Researcher: The target is the catalytic subunit of molybdopterin synthase from Acinetobacter. The site combines an N-terminal loop with neighbouring helices and a strand.

Target sequence: MNQNKTQLKQFKRVQNNPLLQEFFDDIQSFPECGGIAVFMGTVRNHHNGKQVKSLQYTAYVPLAEKLIRQIEIEVQKKFGVSYIRVVHRVGLLEIGEMAIIAICYAPHRKEAFAACEEAVERVKHEAPIWKLEFYMDGSSQHVEGCCIRTD

Starting nanobody: QVQLQESGGGLVQAGGSLRLSCAASGRTFRIEYMGWFRQAPGKEREFVAAVDLEDDSTYYADSVKGRFTISRDNAKNTVFLQMNSLKPEDTAVYYCAGSFRLLLDFNPEKYNYWGKGTQVTVSS

Modeller: The structures and binding effects here are all computed, with no experimental measurement behind them. Numbering is sequential along each chain, not by an antibody scheme. Each candidate is compared with the template, the best design so far.

Researcher: Does mutating the binder's isoleucine 31 to glutamate, in CDR1, do anything to binding?

Modeller: Yes, it is predicted to weaken it greatly. Ile31 rests against target Leu8, whereas the candidate cannot be placed reliably. A charge probably suits that hydrophobic neighbour poorly.

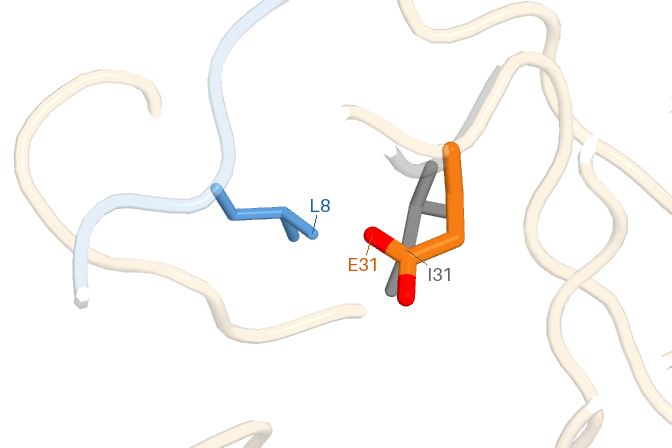
Isoleucine 31 (gray) to glutamate (orange) beside target Leu8 (blue), with the candidate laid onto the template's pose. Throughout, dashed lines are the polar contacts of just the one model drawn; the discussion ignores those that don't recur across predictions.

Researcher: Does glutamate 54 to asparagine, in CDR2, give stronger binding than the template?

Modeller: No, predicted binding weakens. Glu54 lies against target Arg69 and forms a salt bridge with it. With asparagine, no dependable pose emerges; the shorter, neutral side chain may give up that pairing without offering anything in exchange.

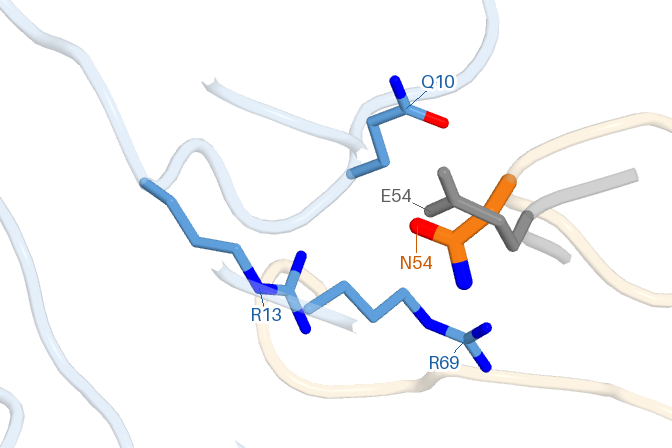
Glutamate 54 to asparagine, with target Gln10, Arg13 and Arg69.

Researcher: Is leucine 102 to tyrosine, in CDR3, favourable or unfavourable?

Modeller: Strongly unfavourable, by prediction. Leu102 nestles among target Arg69, Glu72, Ile73 and Arg85. The candidate's placement is uncertain, so I can only infer that a rigid ring fits that space badly.

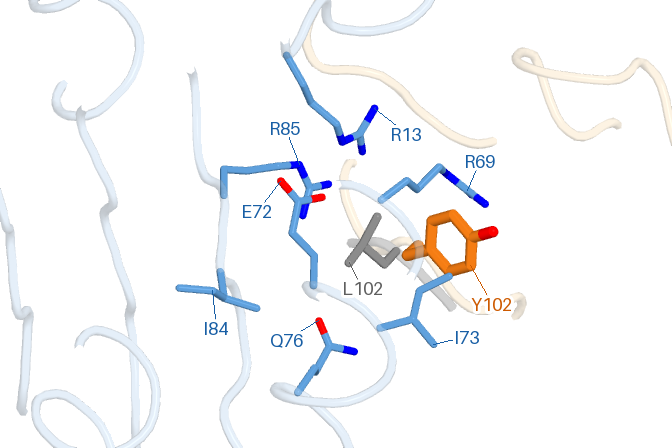
Leucine 102 to tyrosine, laid onto the template's pose, with target Arg69, Glu72, Ile73 and Arg85.

Researcher: Does glutamate 54 to tryptophan affect binding at all?

Modeller: Yes, it strengthens predicted binding, and this candidate becomes the template. The salt bridge goes, but Trp54 lies against target Glu65 and Lys66 as well as Arg69. A broad ring can cover the hydrocarbon stems of these charged helix residues, which may supply the compensation asparagine lacks. The gain comes despite binder Thr28 and Phe29 losing contacts with the target's N-terminal loop.

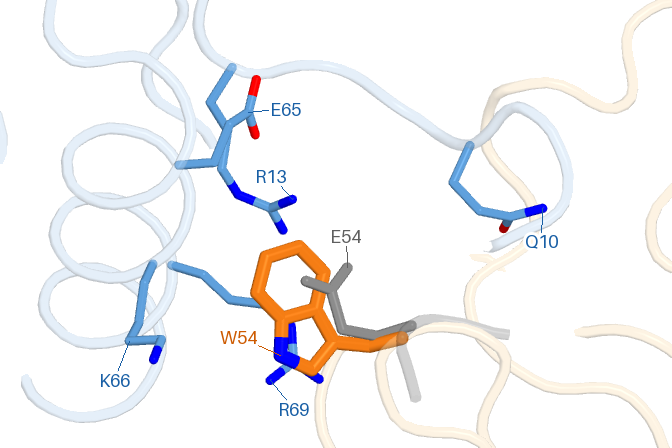
Glutamate 54 to tryptophan, with target Glu65, Lys66 and Arg69.

Researcher: Does glutamate 32 to valine, in CDR1, bring stronger binding?

Modeller: No, computed binding is much weaker. The binder's Glu32 forms salt bridges with target Arg13, Arg69 and Arg85, and the valine candidate has no convincing pose. That arginine cluster probably needs a negative partner.

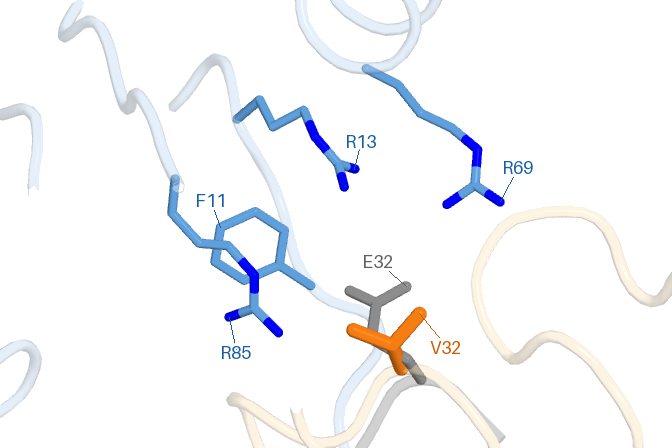
Glutamate 32 to valine, with target Phe11, Arg13, Arg69 and Arg85.

Researcher: Tell me whether arginine 27 to glycine, in CDR1, is favourable or unfavourable.

Modeller: Neither; it looks neutral in the predictions, so the template keeps Arg27. Its salt bridge to target Asp25 disappears, and glycine makes no lasting contact. The bridge may contribute little, or new contacts, such as binder Met34 against target Leu8, may offset its loss.

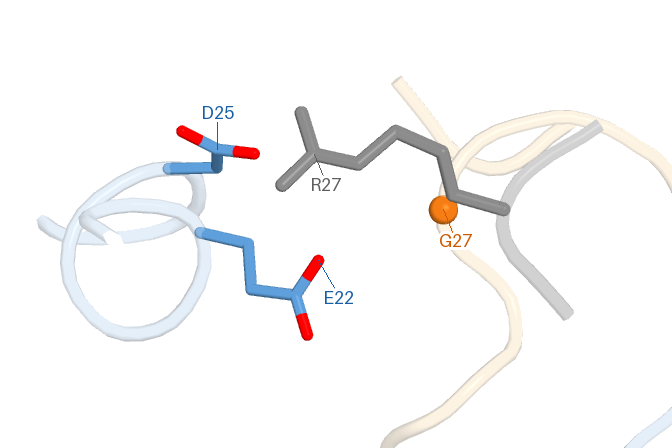
Arginine 27 to glycine, with target Glu22 and Asp25.

Researcher: Does leucine 102 to valine make any difference?

Modeller: Yes, it weakens modelled binding. Valine still touches target Glu72 and Ile73 but no longer reaches Arg69 or Arg85, and the binder's neighbouring Leu103 loses touch with Ile73. Valine seems too short to fill the space.

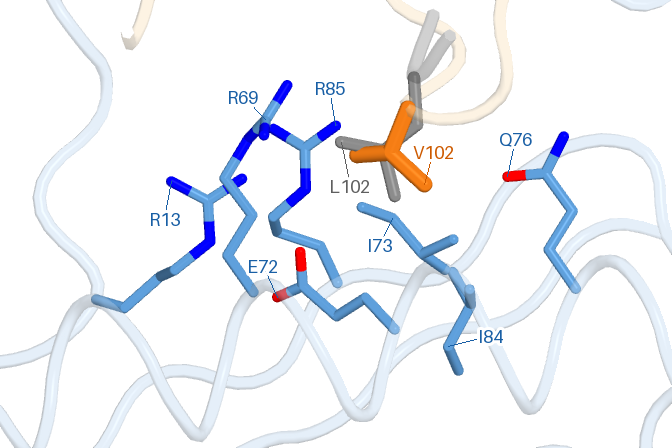
Leucine 102 to valine, with target Arg69, Glu72, Ile73 and Arg85.

Researcher: Does leucine 102 to phenylalanine improve on the template?

Modeller: No, predicted binding falls sharply. Leucine's fit between the target's helix and strand gives way to an uncertain pose. Since phenylalanine fares like tyrosine, the likely problem is the ring itself rather than the hydroxyl.

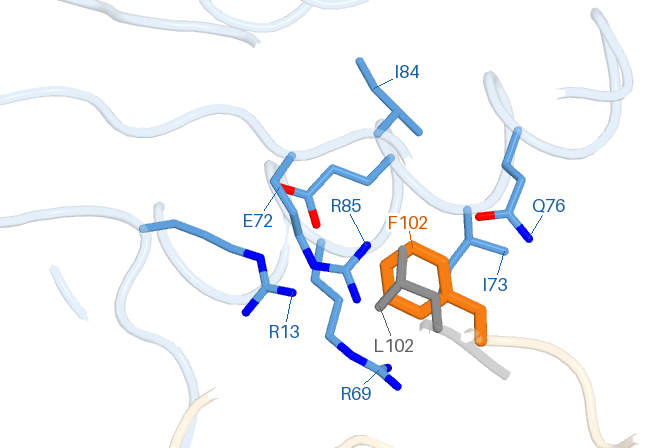
Leucine 102 to phenylalanine, with target Arg69, Glu72, Ile73 and Arg85.

Researcher: Is arginine 101 to glutamine, in CDR3, favourable or unfavourable?

Modeller: Neither; computed binding is about the same, and Arg101 stays. Arginine leans on target Phe30 and pairs with the target's Glu32, while glutamine hydrogen-bonds to target Gln76 instead. One polar interaction may substitute for another, although contacts also shift elsewhere.

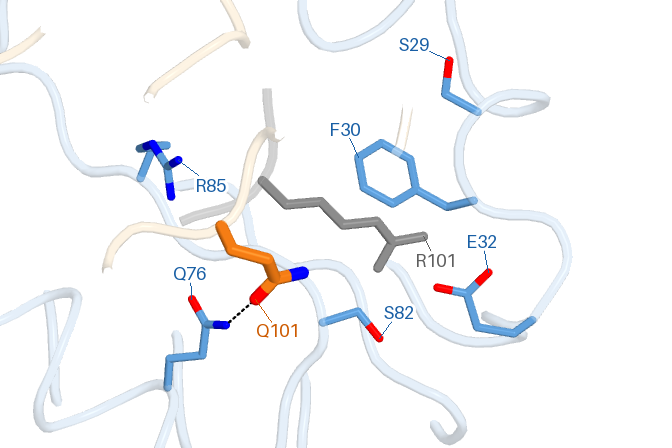
Arginine 101 to glutamine, with target Phe30, Glu32 and Gln76.

Researcher: Does phenylalanine 100 to leucine, in CDR3, do anything to binding?

Modeller: Yes, it is predicted to strengthen it, and Leu100 joins the template. Leucine gives up the ring's contacts with target Asp26 and Ser29, but keeps those with Phe30 and Tyr83 and the backbone hydrogen bond to Arg85. Meanwhile, binder Arg30 gains contact with target Phe11 and Phe23, and binder Glu32 with target Arg85. The smaller side chain may let CDR1 settle closer.

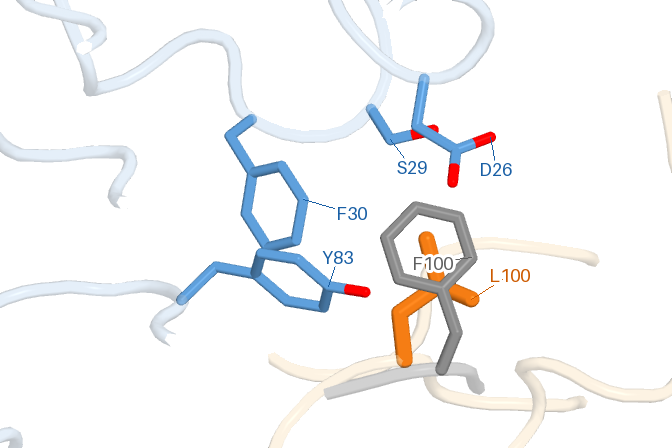
Phenylalanine 100 to leucine, with target Asp26, Ser29, Phe30 and Tyr83.

Researcher: Does threonine 28 to leucine, in CDR1, give stronger binding than the template?

Modeller: Yes, stronger binding is expected, and the mutation is carried forward. In the template, Thr28 only grazes target Lys9. Leu28 lies along target Thr6, Gln7 and Leu8, and both it and binder Phe29 form backbone-to-backbone hydrogen bonds with target Lys5. The larger nonpolar side chain plausibly holds this loop in place for backbone pairing, though Phe29 loses its backbone bond to target Phe11.

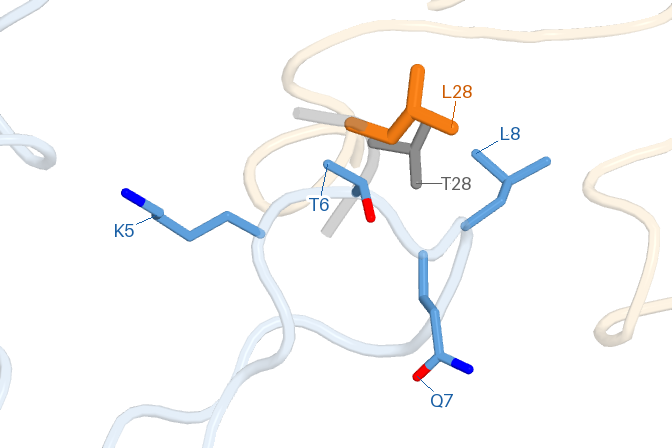
Threonine 28 to leucine, with target Lys5, Thr6, Gln7 and Leu8.

Researcher: Tell me whether glycine 26 to aspartate, in CDR1, is favourable or unfavourable.

Modeller: Unfavourable, in the predictions. Gly26 just brushes target Lys5 and Thr6, and aspartate finds no stable partner. Binder Leu28 also loses its bond to Lys5 and its contacts with target Thr6 and Gln7. Glycine may permit a backbone shape that keeps the two loops together.

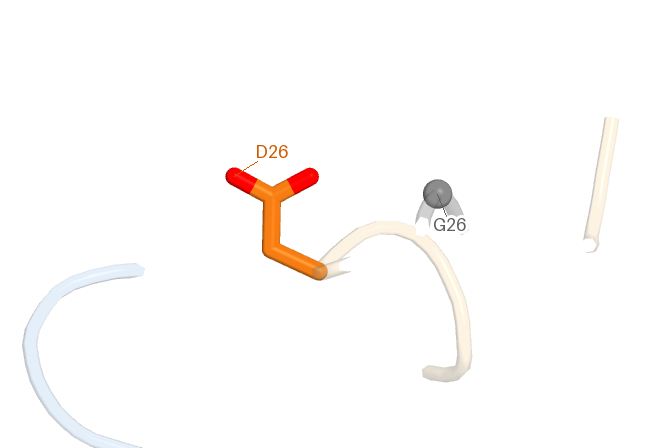
Glycine 26 to aspartate, with the template binder laid onto the candidate's pose and no target residue near enough to draw.

Researcher: Does arginine 30 to methionine, in CDR1, change binding at all?

Modeller: Yes, modelled binding strengthens, making this the new template. Arg30 touches target Phe11 and forms a salt bridge with target Asp26. Met30 gives up the bridge and sits against target Phe11, Glu22 and Phe23. A flexible, nonpolar chain probably suits those aromatic rings better. Binder Asp52 also gains a salt bridge to target Arg69.

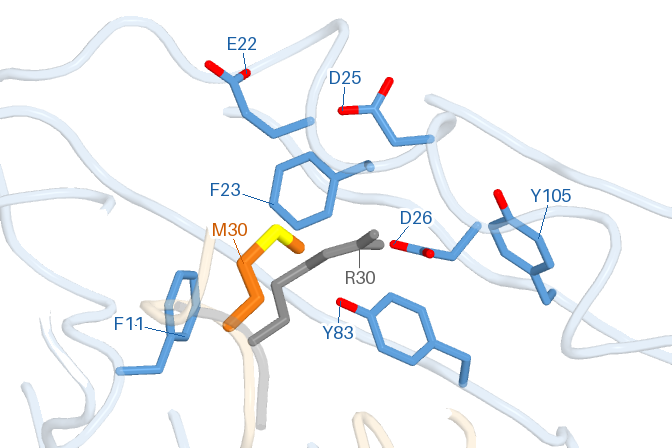
Arginine 30 to methionine, with target Phe11, Glu22, Phe23 and Asp26.

Researcher: Does arginine 101 to leucine bring stronger binding?

Modeller: No, binding is predicted to be far weaker. The contacts with target Phe30 and Glu32 vanish, and leucine hardly reaches target Gln76 and Ser82. Glutamine is tolerated here, so losing the charge alone is an unlikely explanation; the difference may be that leucine offers no replacement hydrogen bond.

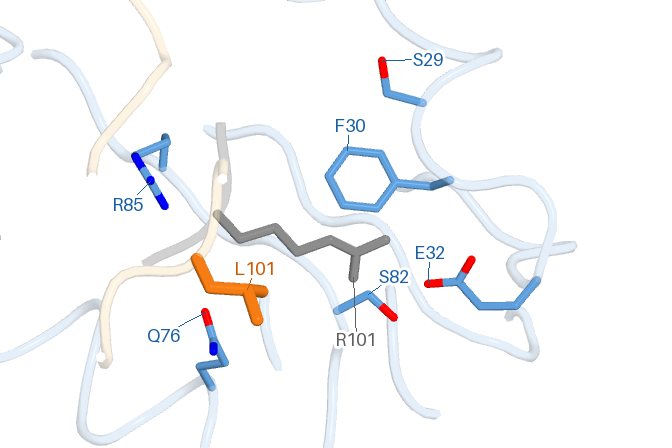
Arginine 101 to leucine, with target Phe30, Glu32, Gln76 and Ser82.

Researcher: Is leucine 53 to arginine, in CDR2, favourable or unfavourable?

Modeller: Strongly unfavourable, as computed. Arginine keeps leucine's contact with target Leu8 and even adds hydrogen bonds involving target Lys9 and Gln10. However, binder Leu28 loses its hold on target Lys5, Thr6 and Gln7. The local contacts do not explain the drop, but that disturbance along the loop might.

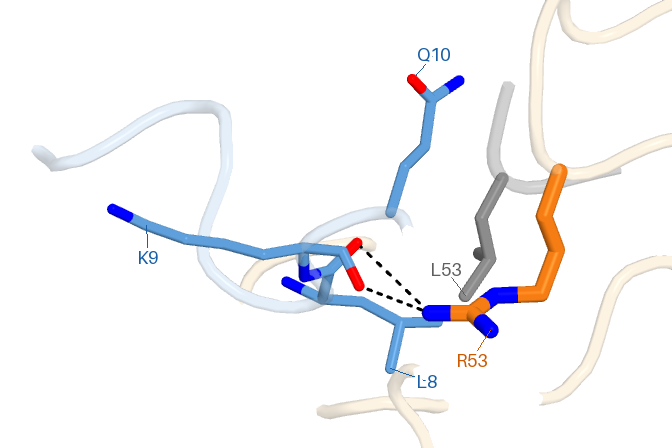
Leucine 53 to arginine, with target Leu8, Lys9 and Gln10.

Researcher: Which design is best overall?

Modeller: The one combining glutamate 54 to tryptophan, phenylalanine 100 to leucine, threonine 28 to leucine and arginine 30 to methionine. Its predicted binding is far better than the starting nanobody's, and its interface is modelled with confidence.

Final sequence: QVQLQESGGGLVQAGGSLRLSCAASGRLFMIEYMGWFRQAPGKEREFVAAVDLWDDSTYYADSVKGRFTISRDNAKNTVFLQMNSLKPEDTAVYYCAGSLRLLLDFNPEKYNYWGKGTQVTVSS

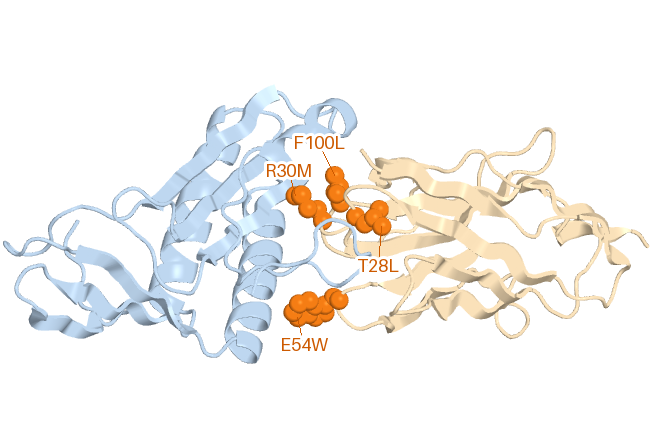
The whole final complex, with the target pale blue, the binder pale orange and side chains that differ from the start as orange spheres.

Researcher: What does this target want from a binder?

Modeller: The predictions favour well-fitted nonpolar side chains alongside selected polar ones. Along the target's N-terminal loop, that means binder Leu28 and Phe29 pairing with the backbone, while Ile31, Met34 and Leu53 gather around target Leu8. Methionine at binder position 30 suits target Phe11 and Phe23, and tryptophan at 54 suits the helix bearing target Glu65, Lys66 and Arg69. In CDR3, leucine is preferred at both 100 and 102.

They also favour keeping the binder's Glu32 facing the target's arginines, a polar side chain such as arginine or glutamine at 101, and glycine at 26. They argue against glutamate at 31, arginine at 53, asparagine at 54, leucine at 101, and either aromatic rings or the shorter valine at 102. Salt bridges are best judged individually: those from binder positions 30 and 54 can be traded for packing with a predicted gain, whereas those from position 32 appear worth preserving.